Q: A tryptophan sits in a loop of this site on a SUKH superfamily protein from Pseudomonas. What suits the surface around it?

The target: MKFDWSSFGIEQGSSVDTNTISQVEKLLSVSFPKSYLDLVTYSDEASPEISSFPYTNEGTCISEFFSFSPDVAPHTISWYSGAEKPPGLPKKMIPIARDASGYLICLNFNTPSITVEIFDPSSSKTDFVANNFDDFVNLWSE

The starting minibinder, 81 residues long: GKEEEAENIKLLFEVYSKYPPEVVKAAQDVQIKYHKKIAKRGKKLDRKIFAESARILRENPDATAEEIRELVEKLVEEKLQ

The predicted pose of the binder on its target:
């Protein structure tokens, strides 16, 4: 599915090139969903204005997407998936964004559809959000 | 810079693991309430509120959820002025 990112208040920004995509996918041993790669190509480190979504009996919003970078630096996907990953985060559960309180919005590559799940670093528990990234973006609302 | 940001993230995870979920939720609820306004101001302000919310929790270890909500709401409103 092709999204109009500007409709969520995401301005076009820094684009992630194909060499960087290949490098990160090799580093993390995953193949990212096309629509997520479309987002990081449109605007790396996006902070959508319209991003509220439900999970369980609660709701939250996206504060920022992490930088799509092989560097192990703060605010990068490699930071949260590498040596500095939170305790209890399963392998192949890749944080791609956070909410305002630091809950991690993850792609779960252990599932056939690459589900979107939210990880609570205070309890090391995860909750289901969406069957895939396309369905996740379709949840975003005011 | 980058070293300070990394320490702030590590501190936040440590603080949230020590506090009752209801207290953490109170801080979360405020930031979610103001999310659209914070997002419009940009990532620098978002990250500052994120870090200072962790400081509020650390400095008020015996605070109730209501007290944390009030403190975090005051912080956010001051930053958005």
């Amino acid at each position: 599915m092709k999204f109009d990112w500007s409709s969520f208040g995401i301005e076009q920004g820094s684009s992630v090139d194909t060499n960087t995509i290949s490098q990160v996918e090799k580093l993390l041993s995953v193949s990212f969903p096309k629509s997520y790669l479309d987002l990081v190509t449109y605007s790396d480190e996006a902070s959508p204005e319209i991003s509220s979504f439900p999970y369980t009996n609660e709701g939250t919003c996206i504060s920022e997407f992490f930088s799509f970078s092989p560097d192990v630096a703060p605010h990068t996907i490699s930071w949260y998936s590498g040596a500095e990953k939170p305790p209890g985060l399963p392998k192949k559960m890749i944080p791609i964004a956070r909410d305002a309180s630091g809950y991690l919005i993850c792609l779960n590559f252990n599932t056939p559809s690459i589900t979107v799940e939210i990880f609570d670093p205070s309890s090391s528990k995860t909750d289901f959000v969406a069957n895939n990234f396309d369905d996740f973006v379709n949840l975003w609302s005011e | 810079g980058k070293e300070e940001e990394a320490e702030n993230i590590k501190l936040l995870f440590e603080v949230y693991s020590k506090y009752p979920p209801e207290v953490v939720k109170a801080a979360q609820d405020v930031q979610i309430k103001y999310h659209k306004k914070i997002a419009k101001r940009g990532k620098k302000l978002d990250r500052k509120i994120f870090a200072e919310s962790a400081r509020i929790l650390r400095e008020n270890p015996d605070a109730t959820a209501e007290e944390i909500r009030e403190l975090v709401e005051k912080l956010v409103e001051e930053k958005l002025q």

A: That is the target's Trp79, which meets binder helix 1. Helix 2 lies against the target's Cys61, Ala100 and Tyr103, while helix 3 forms salt bridges nearby. All structures and binding effects here come from computation, not measurement.

Q: What do the binder mutations Glu5→Gln in helix 1 and Lys25→Tyr in helix 2 do?

A: They are expected to make little difference. Residue 5 moves from target Pro74 to His75. Lys25 only grazes the target, whereas Tyr25 rests on its Tyr103 and hydrogen-bonds to its Asp120, with no evident net gain. The start remains the working design, the base for the next variant.

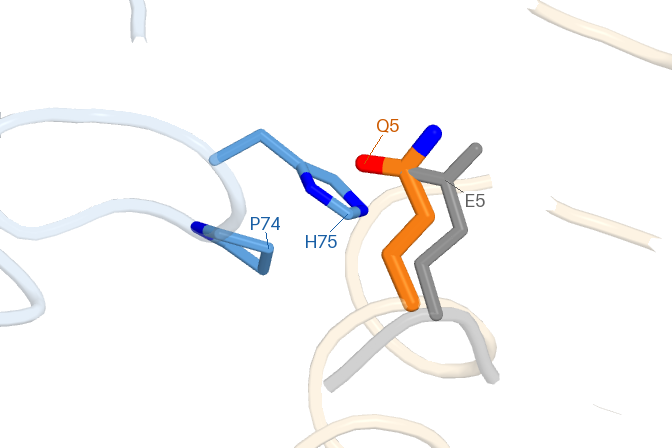
Glu5→Gln beside target Pro74 and His75, with the old side chain gray, the new one orange and target residues blue. In every panel, a dashed line is a polar contact in that particular model; the text goes by what most predictions agree on, which may be fewer bonds.

Q: And Ile9→Leu with Phe13→His, both in helix 1?

A: No real change is expected, so neither is kept. Residue 9 trades target Tyr80 for Trp79. Residue 13 leaves target Tyr80 for Pro86 and Pro87 while retaining Pro121. One packing arrangement seems to substitute for another.

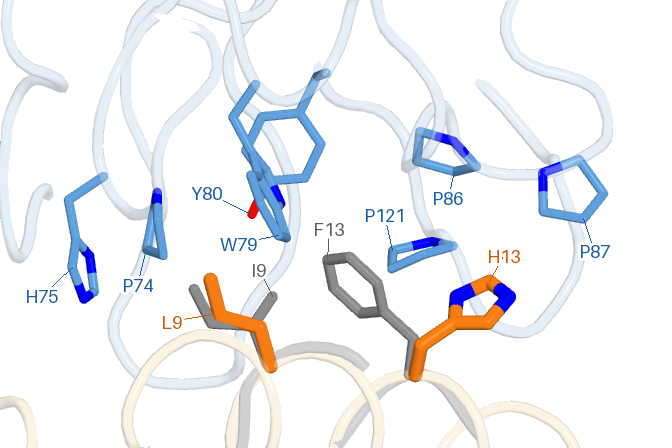
Ile9→Leu and Phe13→His among target Trp79, Tyr80, Pro86, Pro87 and Pro121.

Q: What about Ile32→Thr in helix 2?

A: It is expected neither to help nor to hurt, and Ile32 stays. Isoleucine leans on target Cys61, which the smaller, more polar threonine hardly reaches. That contact appears dispensable here.

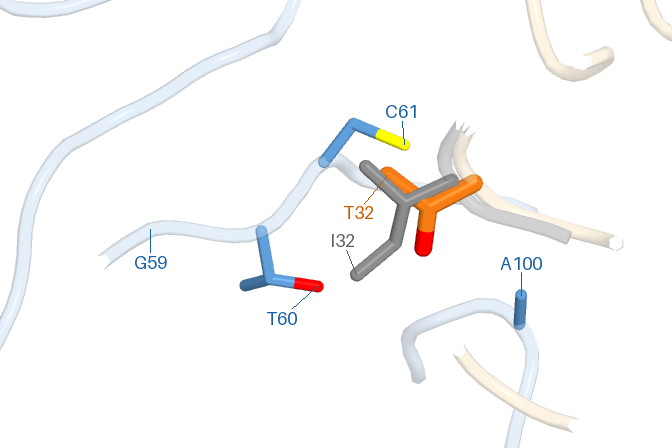
Ile32→Thr near target Thr60, Cys61 and Ala100.

Q: And Ile32→Leu?

A: The expected effect is again neutral, leaving the working design unchanged. Leucine keeps target Cys61 and adds Thr60, so the position seems tolerant of different shapes.

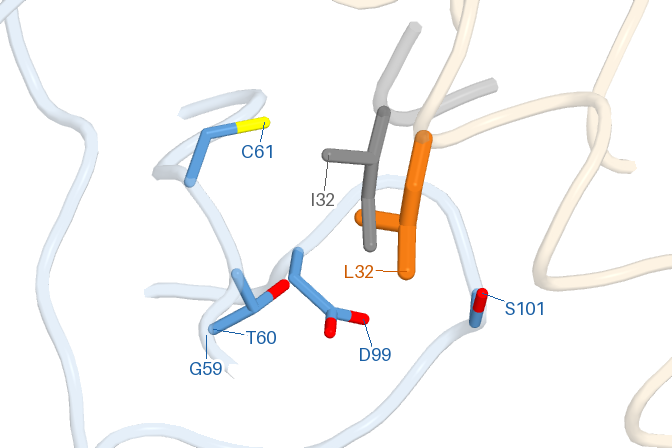
Ile32→Leu near target Thr60, Cys61 and Ser101.

Q: How does Phe13→Ile fare with His35→Leu in helix 2?

A: This variant is expected to hurt and is dropped. It removes an aromatic ring lying against target Tyr80 and Pro121, plus the histidine's hydrogen bonds to target Ser51 and the backbone of Pro48 and Ile62. No reliable bound arrangement emerges, and neither mutation can be blamed individually.

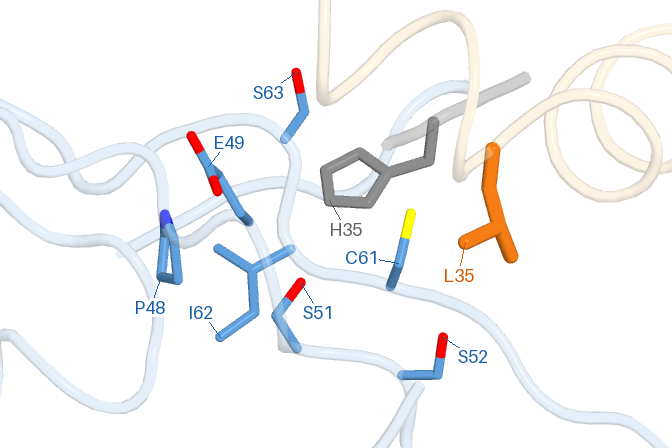
His35→Leu with target Pro48, Ser51, Cys61 and Ile62.

Q: What does Phe13→His do alone?

A: Little effect is expected, and Phe13 stays. Histidine only brushes target Tyr80 and Pro121, while binder Glu5 gains contact with target His75 and binder Gln28 hydrogen-bonds to target Ser101. Those gains may offset the looser packing.

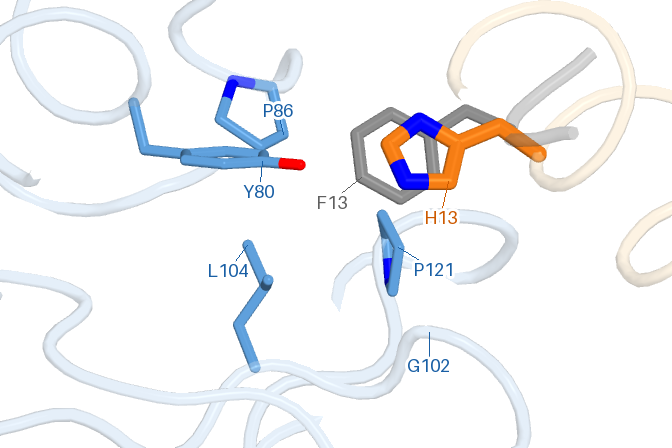
Phe13→His near target Tyr80, Gly102 and Pro121.

Q: What about Gln31→Leu in helix 2?

A: It is expected to help, and Leu31 enters the working design. The contacts don't readily explain why: leucine touches target Ala100 less than glutamine does, though binder His35 gains contact with target Ser63. Leucine's preference for helices and its nonpolar surface may contribute.

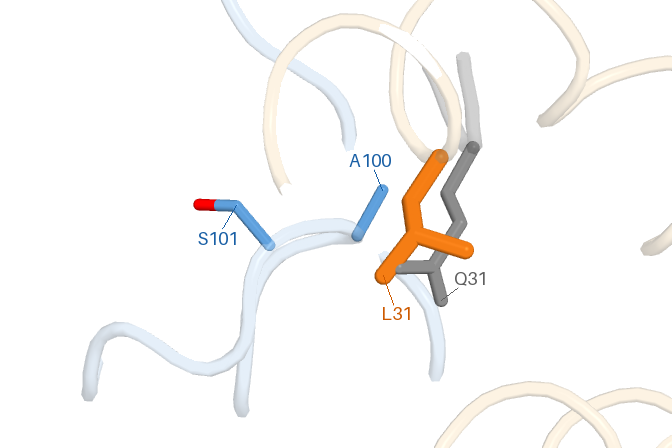
Gln31→Leu beside target Ala100 and Ser101.

Q: And Ser17→Gln in helix 1?

A: Predicted binding is about the same, so this variant is set aside. Serine skims target Ser122, while the longer glutamine reaches Pro87. Binder Tyr16 and Leu31 also gain packing, without apparent benefit.

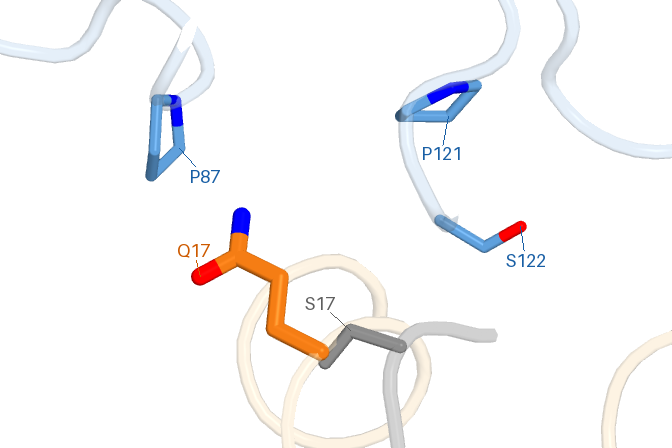
Ser17→Gln near target Pro87, Pro121 and Ser122.

Q: What happens with Phe50→Leu in helix 3?

A: This mutation is expected to help greatly and is carried forward. Leucine keeps target Arg98 and Ser101 but releases Gly102. Binder Leu31 settles onto target Ala100 and Ser101, and binder Tyr16 onto target Pro121, although binder His35 loses its hydrogen bond to target Ile62. A less bulky side chain may let the helices seat better.

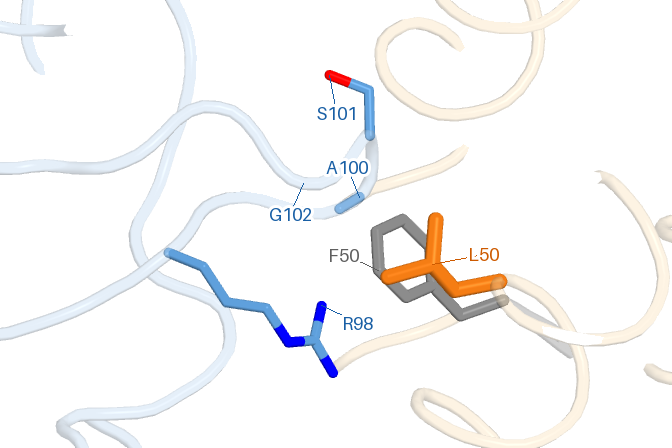
Phe50→Leu against target Arg98, Ala100, Ser101 and Gly102.

Q: How about Lys10→Tyr in helix 1 with Leu31→Lys?

A: Together they are expected to hurt, so both are discarded. Tyr10 retains target Trp79 and adds a hydrogen bond to Glu84, while Lys31 retains target Ala100 but loses Ser101. Partly burying a charge there could be costly, though the pair doesn't isolate that.

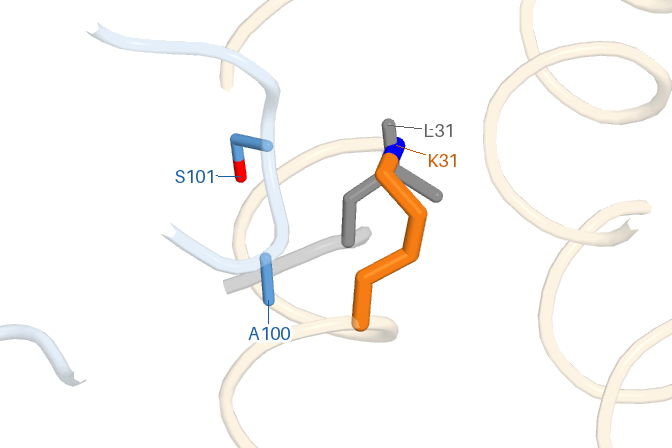
Leu31→Lys beside target Ala100 and Ser101.

Q: And Ser17→Gln combined with His35→Gly?

A: The combination is expected to help and becomes the working design. Where serine has no lasting contact, Gln17 meets target Pro87 and hydrogen-bonds to the backbone of Pro121. Gly35 largely gives up target Cys61, while binder Gln28 gains a hydrogen bond to target Asp120 and binder Ile32 reaches target Thr60 and Tyr103. Removing bulk may let helix 2 fit more closely. However, glycine is never tried alone, and the neutral result for Gln17 comes from a design without Leu50, so the credit belongs to the pair.

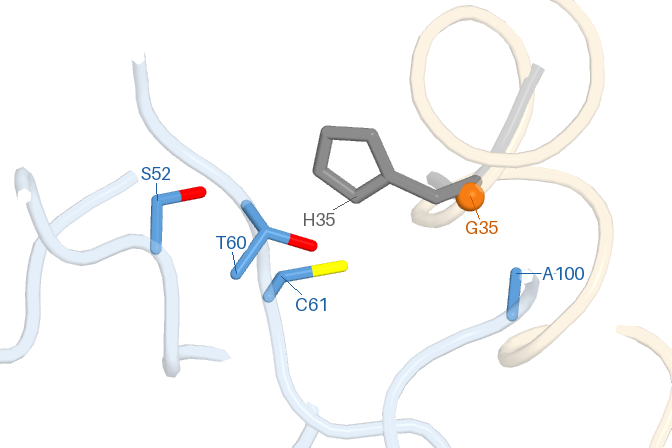
His35→Gly near target Ser52, Thr60, Cys61 and Ala100.

Q: What of Leu12→Gln in helix 1 with Ala27→Val in helix 2?

A: No appreciable shift is expected, and neither is adopted. Either side chain at 12 merely grazes target Ser101 and Gly102, and residue 27 has no consistent partner. Both positions look peripheral.

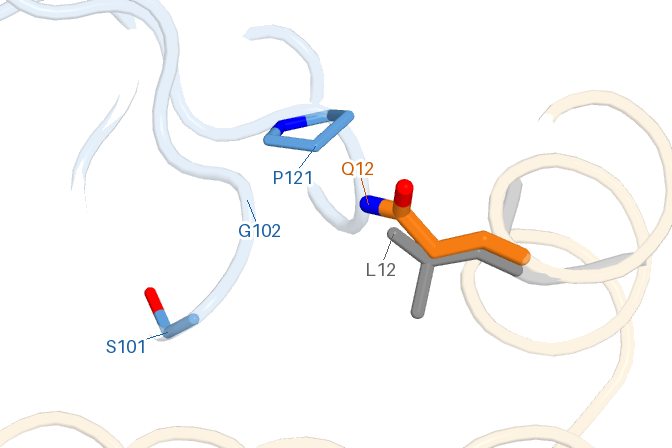
Leu12→Gln near target Ser101, Gly102 and Pro121.

Q: What about Ala6→Leu in helix 1 with Gln28→Ile in helix 2?

A: That pair is expected to hurt badly and is rejected. Ala6 sits against target Trp79, while Gln28 hydrogen-bonds to target Tyr103, Asp120 and Ser122. The variant cannot be placed with confidence, so crowding at the tryptophan and lost hydrogen bonds are both possible causes.

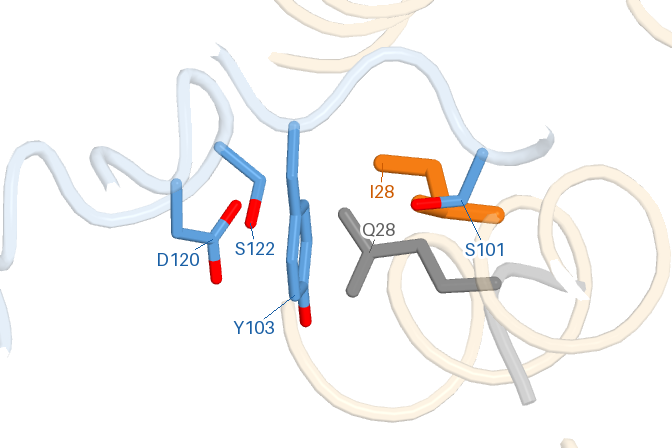
Gln28→Ile, with the variant laid onto the earlier design's pose, near target Ser101, Tyr103, Asp120 and Ser122.

Q: And Lys10→Ser?

A: Expected binding holds steady, and Lys10 remains. Lysine lies along target Trp79, whereas the short serine only brushes Glu84, suggesting that the lysine's packing contributes little.

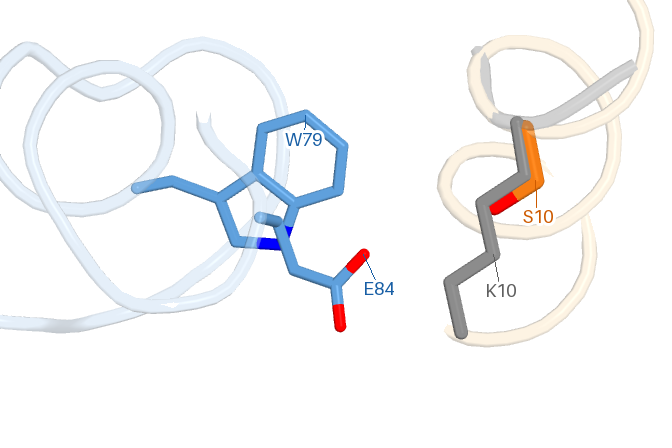
Lys10→Ser beside target Trp79 and Glu84.

Q: How does Gln17→Arg fare with Ala39→Arg in helix 2?

A: They are expected to leave binding much as it is, and are not kept. Arg17 preserves glutamine's contacts and adds a hydrogen bond to target Ser124. Unlike the scarcely engaged alanine, Arg39 lies against target Pro48, Glu49 and Ser63 and hydrogen-bonds to the backbone of Ser47 and Pro48. The cost of immobilizing and dehydrating long, charged side chains may cancel those gains.

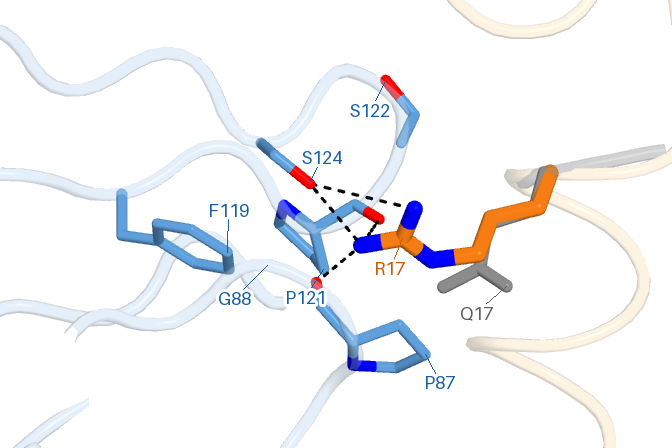
Gln17→Arg near target Pro87, Pro121 and Ser124.

Q: What does Gln28→Ile do alone?

A: Even alone it is expected to hurt severely, so Gln28 stays. Isoleucine's side chain cannot replace the hydrogen bonds to target Tyr103, Asp120 and Ser122, and it finds no stable contact. The binder shifts, and its Gln17, Leu31 and Ile32 each lose some packing. Gln28 appears to anchor the whole arrangement.

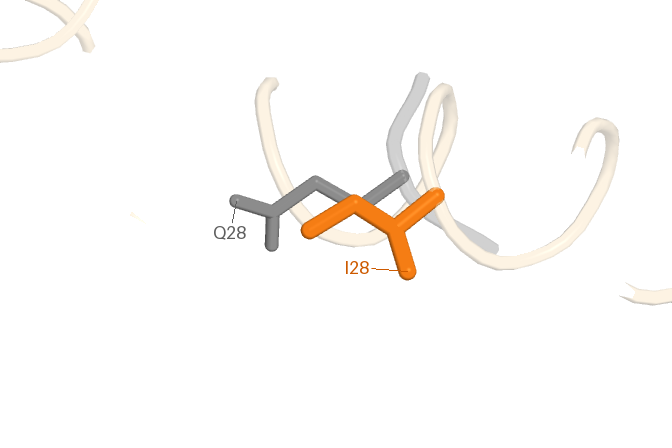
Gln28→Ile, with the old binder laid onto the new pose and no target residue close enough to draw.

Q: Which design comes out best overall?

A: The one carrying Ser17→Gln, Gln31→Leu, His35→Gly and Phe50→Leu. It is predicted to bind far better than the start, with a confidently modelled interface.

Its sequence: GKEEEAENIKLLFEVYQKYPPEVVKAAQDVLIKYGKKIAKRGKKLDRKILAESARILRENPDATAEEIRELVEKLVEEKLQ

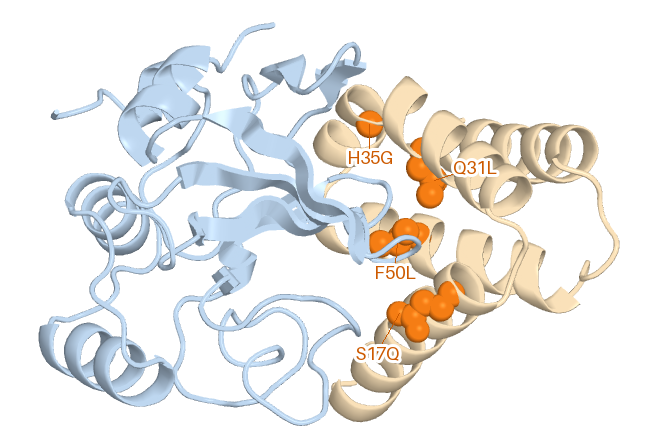
The final complex, with the target pale blue, the binder pale orange and side chains that differ from the start as orange spheres.

Q: So what does this target want from a binder?

A: The predictions favor glutamine at binder position 28, hydrogen-bonding to target Tyr103, Asp120 and Ser122. Around it, they favor leucines at 31 and 50 against the target's Arg98 to Ser101 stretch, and glycine at 35 paired with glutamine at 17.

Helix 1 covers target Trp79 and nearby prolines, and tolerates some variation at 9, 10 and 13. Binder Lys43, Asp46 and Arg47 supply opposite charges to target Glu45, Arg98 and Glu64, respectively, though no variant probes them.

The predictions argue against isoleucine at 28, a bulky phenylalanine at 50 and, less certainly, lysine at 31. They give little reason to add long side chains at the edges just to gain contacts.